# Nanobody substitutions against acetolactate synthase

The target is acetolactate synthase from Amylibacter, possibly a single domain of it: MIKYGAIGLLAFAGGAMAQPVPDLPSGLVVQLYDLRQIVEDGEPSLLYLGFLADDLSSVEYETASVDLDYLCENFALAEVAQSGQETDEVSIRIMDQPIAYGDADPDVKQFMSFYDITTGQCTWH

The starting nanobody, numbered sequentially rather than by an antibody scheme, is: DVQLVESGGGSVQAGGSLRLSCAASGKTSSLWAMGWFRQAPGKEREGVAAGYVSAGGLYYADSVKGRFTVSLDNAENTVYLQMNSLKPEDTALYYCAANTKLRGGLLRPDRYNYWGQGTQVTVSS

In silico complex, binder last:
């Protein structure tokens, strides 16, 4: 009787990122573009999230604000938990062209929201 | 590297109106938010009204809602404060402030890293 053999592996095509971007309530498709942990004098610590969308030309602020809240509750809080870093605040931008962190860039259509998360929930600022 | 110049302060009787202006100059491409603060003698500096340069959103202290209107001219990096139905308790030194950080809490003085010299508003009864 014979022996053999070897096998085999595997196959989990693993996730590409630490966590996937969830499907948004509006159906808008975004990609995570920039994630930064920011520490300044004093501390509250800040998590900044920049998301890139293909086209925001027809998106209204009311629709975008629902998606931003959803990203805070369903992406940002999970990132904070995974990092193990104490984080007090979250800032989220959705933009349809890349904007460097720290730039305002008023010619790019974008939406932003800001949250205090010290209670464990996303509360608007 | 950012300079803020306020104008429009003065004296007015209760019930009157004033319009303040603040122009930002210098390295304005990184300005994120602009706002108005005030400080009466013996009191802490407090946020009055503020807004984001590029992303929408206007915020007001409860004591001025319905009476004051903040507006921003994004192309000129100028913020305005229309003050209607003025009361003696609105008497204060009014400051323009600007922020280059992507954080919420726009009515908090500690969020702002550029400040004007202030313009006096005096409301007599």
């Amino acid at each position: 009787m014979i022996k053999y053999g070897a096998i085999g592996l595997l196959a989990f095509a693993g996730g590409a990122m630490a966590q996937p971007v969830p499907d948004l309530p509006s159906g808008l498709v975004v990609q995570l573009y920039d994630l930064r942990q920011i520490v300044e004098d004093g501390e509250p610590s800040l998590l900044y999230l920049g998301f890139l969308a293909d086209d925001l030309s027809s998106v209204e602020y009311e629709t975008a604000s629902v998606d931003l809240d959803y990203l805070c509750e369903n992406f940002a809080l999970a990132e904070v938990a995974q990092s193990g870093q104490e984080t007090d605040e979250v800032s989220i931008r959705i933009m349809d062209q890349p904007i460097a962190y720290g730039d305002a860039d008023p010619d790019v259509k974008q939406f932003m929201s800001f949250y205090d998360i010290t209670t464990g929930q996303c509360t608007w600022h | 590297d950012v300079q803020l110049v306020e104008s429009g302060g003065g004296s007015v009787q209760a019930g009157g109106s004033l319009r303040l202006s603040c122009a930002a100059s210098g390295k304005t491409s990184s300005l994120w938010a602009m706002g108005w603060f005030r400080q009466a003698p013996g009191k802490e500096r407090e946020g009055v009204a503020a807004g984001y340069v590029s992303a929408g959103g206007l915020y007001y202290a409860d004591s001025v809602k319905g009476r004051f209107t903040v507006s921003l001219d994004n192309a000129e990096n100028t913020v305005y404060l229309q003050m209607n139905s003025l009361k003696p308790e609105d008497t204060a030194l009014y400051y323009c402030a600007a922020n280059t950080k992507l954080r919420g809490g726009l009515l908090r003085p500690d969020r702002y890293n550029y400040w004007g010299q202030g313009t006096q508003v005096t409301v007599s009864s």

Every structure and every change in binding described here is computed, not measured.

## CDR3 at the target's strands

Introducing R103F into the starting design is predicted to lower binding. The binder's Arg103 forms salt bridges with the target's Glu40 and Glu89, hydrogen-bonds to the backbone of Pro44 and rests against Leu46. The variant cannot be placed reliably, plausibly because phenylalanine offers this acidic patch neither a charge nor a side-chain hydrogen bond.

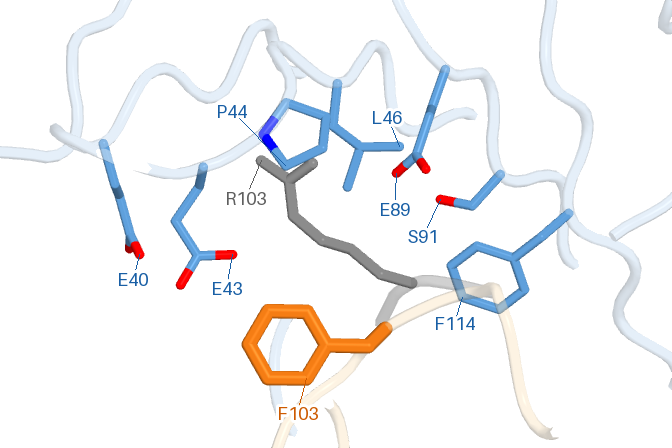
R103F near target Glu40, Pro44, Leu46 and Glu89, with the old side chain gray, the new one orange and target residues blue. Only one of the repeated predictions is pictured each time, with dashes for its possible hydrogen bonds; the text counts only contacts that most of the models share.

For L102V, the predicted outcome against the incumbent, still the starting design, is a loss. The binder's Leu102 lies against the target's Tyr101 and Met112 while its backbone hydrogen-bonds to Ser91. No dependable pose emerges with valine, which is shorter and may not reach those hydrophobic partners.

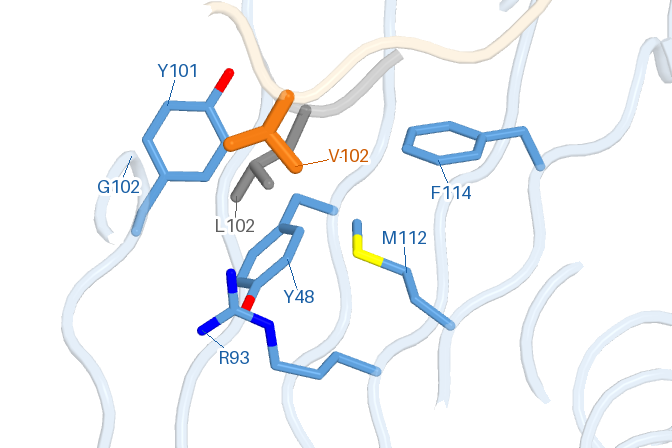
L102V with target Tyr48, Tyr101, Met112 and Phe114.

## CDR1 and CDR2 contacts

With W32Y and G57P together, predicted binding moves upward. In CDR1, Trp32 lies on the target's Met112 and Phe114, whereas Tyr32 hydrogen-bonds to the backbone of the target's Gly102 and Asp103 and sits against Asp103 and Ala104. In CDR2, Gly57 has no lasting contact, but Pro57 meets the target's helical Tyr61. Either substitution could account for the gain, and both enter the incumbent.

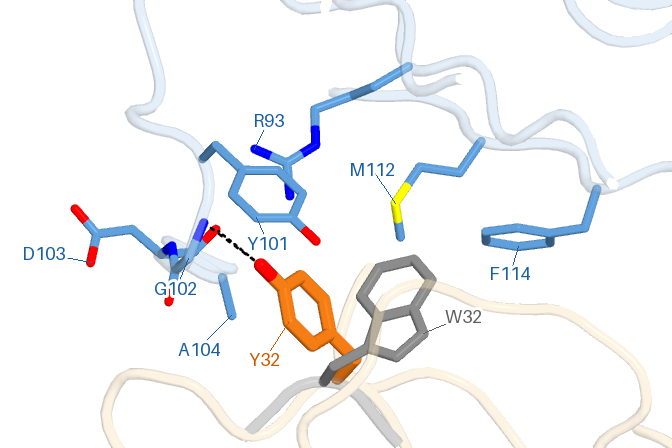
W32Y with target Gly102, Asp103, Ala104, Met112 and Phe114.

The takeaway for P57S is that modelled binding deteriorates. Serine gives up the ring that touches the target's Tyr61, and the pose becomes uncertain. Proline probably contributes through that nonpolar contact, by stiffening the loop, or both, and it stays.

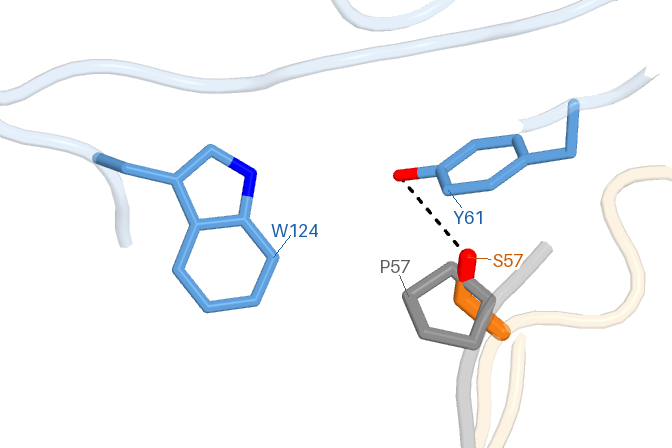
P57S with target Tyr61 and Trp124.

## CDR3 and the Tyr32 contact

Introducing G104W is expected to lower binding sharply. The binder's Gly104 only grazes the target's Phe114 and His125, and the tryptophan variant has no trustworthy pose. The loop may lack room for a side chain here, or need a backbone shape that glycine adopts most easily.

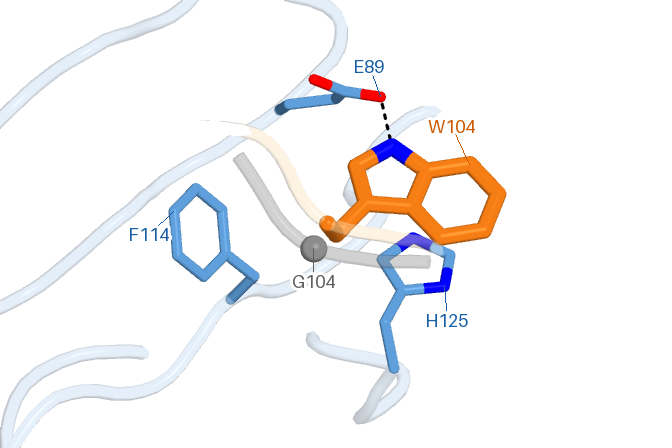
G104W with target Glu89, Phe114 and His125.

Against the incumbent, the pair Y32M and K101P comes out as a predicted loss. Methionine lacks the hydroxyl with which the binder's Tyr32 can bond to the target's backbone, and proline cannot reproduce Lys101's salt bridge to the target's Glu43. The variant's placement is unclear, and this step cannot apportion the blame.

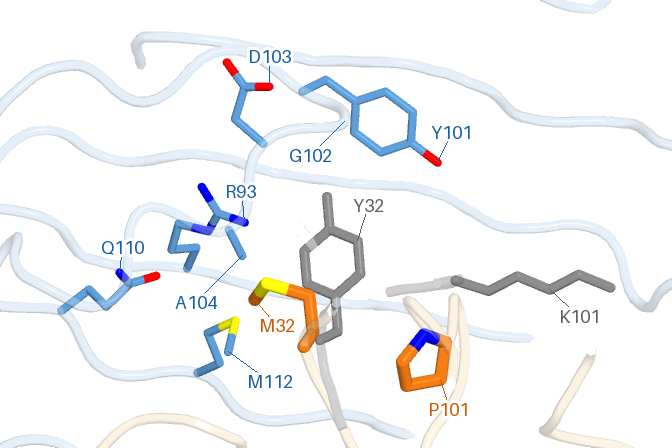
Y32M and K101P laid onto the earlier design's pose, with target Tyr101, Gly102, Asp103 and Ala104.

For R111K, the computed direction of binding is downward. The binder's Arg111 pairs with the target's Glu89. Lysine keeps the positive charge, yet yields no reliable pose, which suggests that arginine's reach or its broad guanidinium group matters too.

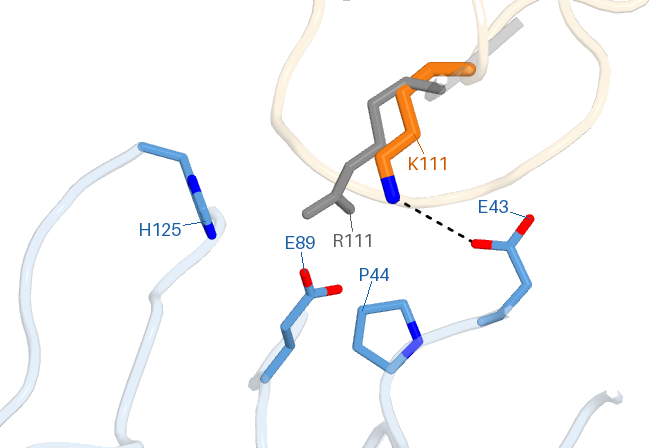
R111K with target Glu43, Pro44, Glu89 and His125.

## The CDR1 rim

The takeaway from L31I is that predicted binding improves. Leucine and isoleucine at this binder position both just brush the target's Ala104, so the contacts do not explain the gain. Ile31 joins the incumbent.

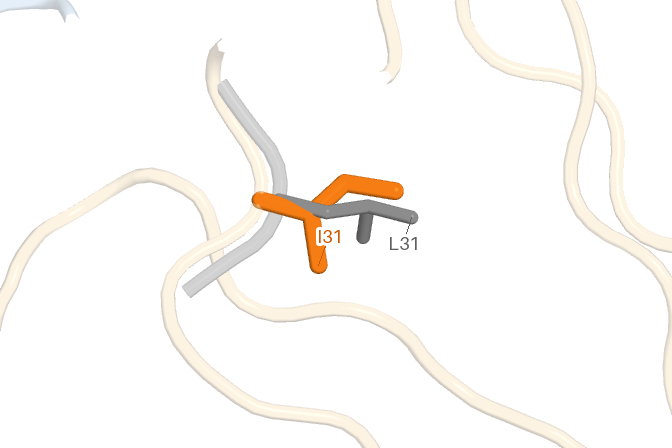
L31I, with no target residue close enough to be drawn.

## CDR3 packing and charge

Introducing L102F is predicted to leave binding about where it was. Like leucine, the binder's Phe102 touches the target's Tyr48, Met112 and Phe114 and keeps the backbone hydrogen bond to Ser91. It trades contact with Tyr101 for packing against Ser91 and Arg93. Elsewhere, the binder's Tyr52 picks up Met112, while Tyr32 loses a hydrogen bond to the backbone of the target's Tyr101. These exchanges appear to cancel, and the incumbent keeps leucine.

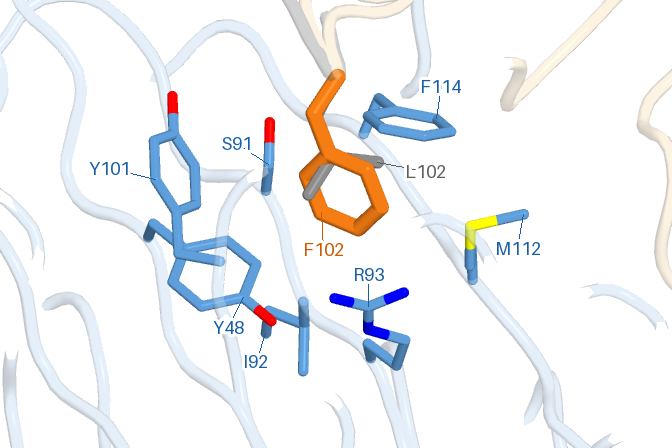
L102F with target Tyr48, Ser91, Arg93, Tyr101, Met112 and Phe114.

The modelled outcome for G104R, relative to the incumbent, is a heavy loss. Where glycine hardly touches the target, arginine makes a salt bridge with Glu89, hydrogen-bonds to His125 and leans on Phe114. Other contacts shift, however. The binder's Ser29 loses its backbone hydrogen bond with the target's Ala104, Tyr32 switches from the target's Tyr101 backbone to Gly102, and Arg111 replaces Lys101 as the partner of the target's Glu43. As with tryptophan, a large side chain seems to disturb the fit, however attractive its own contacts look.

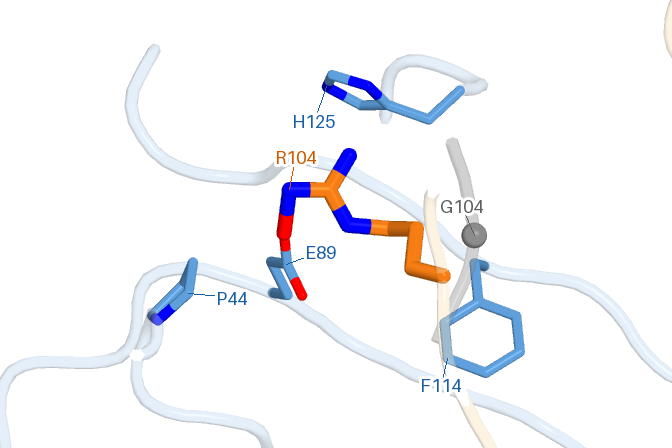
G104R with target Glu89, Phe114 and His125.

With K101G, predicted binding heads steeply downward. The binder's salt bridge to the target's Glu43 disappears, and glycine makes no stable contact in its place. The framework's Asn74 also leaves the target's Pro106. Both the missing charge and a looser CDR3 could contribute.

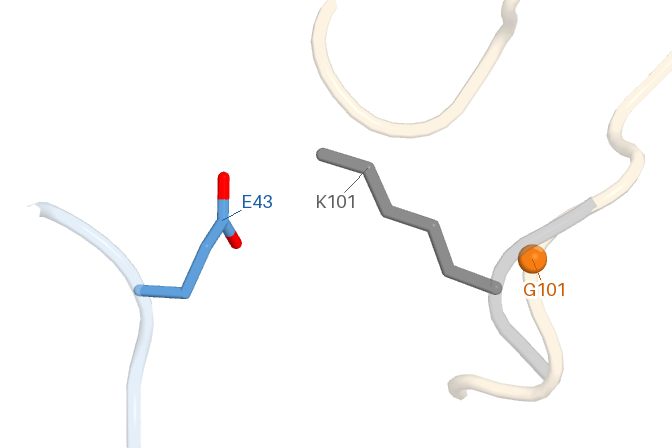
K101G with target Glu43.

## CDR2 and its neighboring loops

The takeaway for I31L combined with Y52F is that computed binding deteriorates badly. The binder's residue 31 still only skims the target's Ala104. Phe52 keeps tyrosine's contact with the target's Phe114 and adds Met112, while Tyr32 loses its bond to the target's Tyr101 backbone. Undoing the earlier L31I gain may explain part of the drop, so the cost of removing Tyr52's hydroxyl remains unknown.

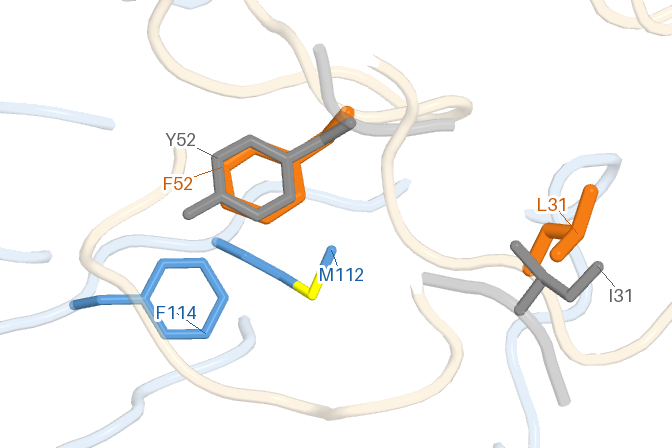
Y52F and I31L with target Met112 and Phe114.

Introducing S54D is predicted to raise binding. The binder's Ser54 touches only the target's Gln110, whereas Asp54 lies along Gln110, Phe111 and Met112 and hydrogen-bonds to the backbone of Met112. A carboxylate is a good partner for an exposed backbone NH, so it may fasten CDR2 to this strand. Meanwhile, the binder's Tyr52 gains contact with Met112, and Tyr32 leaves Met112 and moves its hydrogen bond from the target's Tyr101 to Gly102. Asp54 is carried forward.

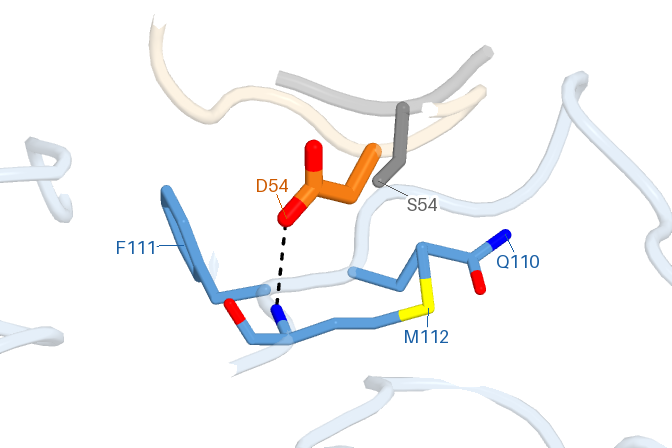
S54D with target Gln110, Phe111 and Met112.

Compared with this incumbent, V53A plus L102F is a large predicted loss. The binder's Val53 rests on the target's Pro106, which alanine scarcely reaches. Phe102 again drops the target's Tyr101, adding packing on Ser91, Arg93 and Met112. The binder's Asp54 loses its Phe111 contact and its Met112 hydrogen bond, and Ala55 leaves the target's Lys109. Since L102F was neutral in an earlier background, suspicion falls on V53A, though this pair cannot settle it.

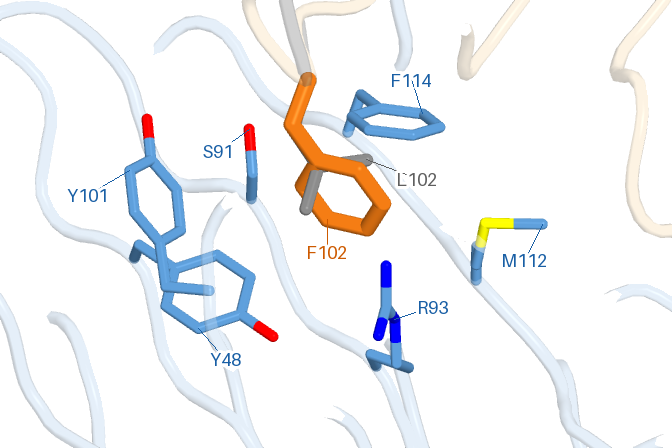
L102F with target Tyr48, Ser91, Arg93, Met112 and Phe114.

For V53A alone, the modelled direction is sharply downward. Alanine keeps no consistent contact with the target's Pro106 or anything else. The binder's Tyr32 also lets go of the target's Gly102, and Asp54 of Phe111. This substitution is enough for a large loss, suggesting that valine's small hydrophobic contact helps position both CDR1 and CDR2.

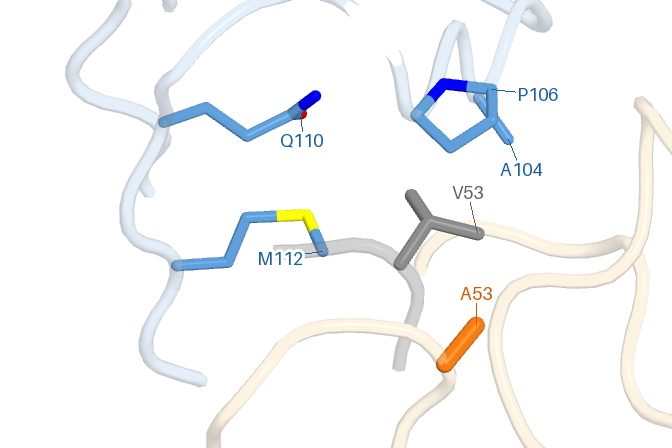
V53A with target Ala104, Pro106, Gln110 and Met112.

The takeaway for V53A with K101R is that predicted binding falls markedly. The binder's Arg101 preserves lysine's salt bridge to the target's Glu43, but Ala53 makes only faint contact with Pro106. Once more, Asp54 loses the target's Phe111 and the Met112 hydrogen bond, and Ala55 loses Lys109. V53A could explain the whole decline, leaving arginine's own effect unresolved.

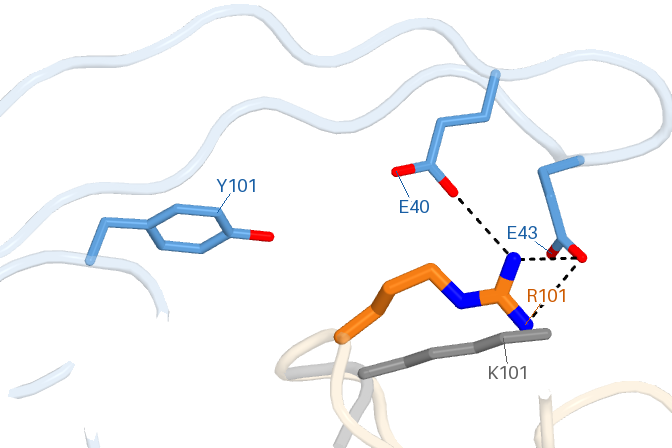
K101R with target Glu40, Glu43 and Tyr101.

## The interface as a whole

The best design carries L31I, W32Y, S54D and G57P. It is predicted to bind far better than the start, with moderate confidence in its modelled interface.

Its sequence is: DVQLVESGGGSVQAGGSLRLSCAASGKTSSIYAMGWFRQAPGKEREGVAAGYVDAGPLYYADSVKGRFTVSLDNAENTVYLQMNSLKPEDTALYYCAANTKLRGGLLRPDRYNYWGQGTQVTVSS

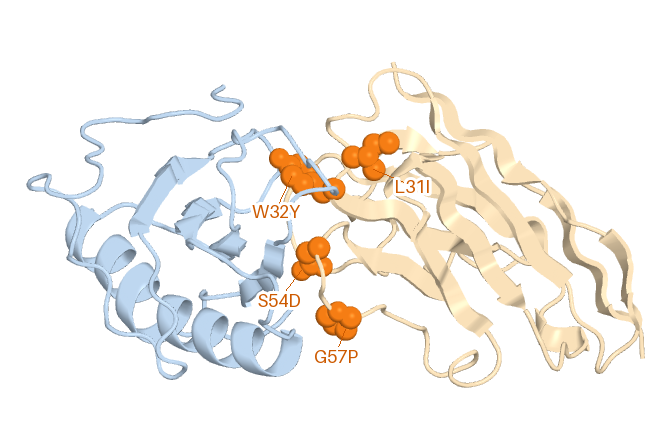
The final complex, with the target pale blue, the binder pale orange and side chains that differ from the start as orange spheres.

In CDR3, the predictions favor positive charge facing the target's acidic residues: Lys101 at Glu43, and Arg103 and Arg111 at Glu89. Binder position 102 suits a sizeable hydrophobic side chain, with leucine and phenylalanine performing alike, and position 104 is best left as glycine among the residues tried.

In CDR2, they favor Val53 on the target's Pro106, Asp54 at the backbone of Met112 and Pro57 against Tyr61. In CDR1, isoleucine is preferred at 31 for reasons the contacts leave open. Tyr32 supplies hydrogen bonds to the target's Gly102 and Asp103, although it and the neighboring contact residue Tyr52 are never tested alone.

The predictions argue against shortening the binder's hydrophobic side chains at 53 and 102, stripping charge from 101 or 103, replacing Arg111 with lysine, and adding bulk at 104, even when that bulk brings new contacts.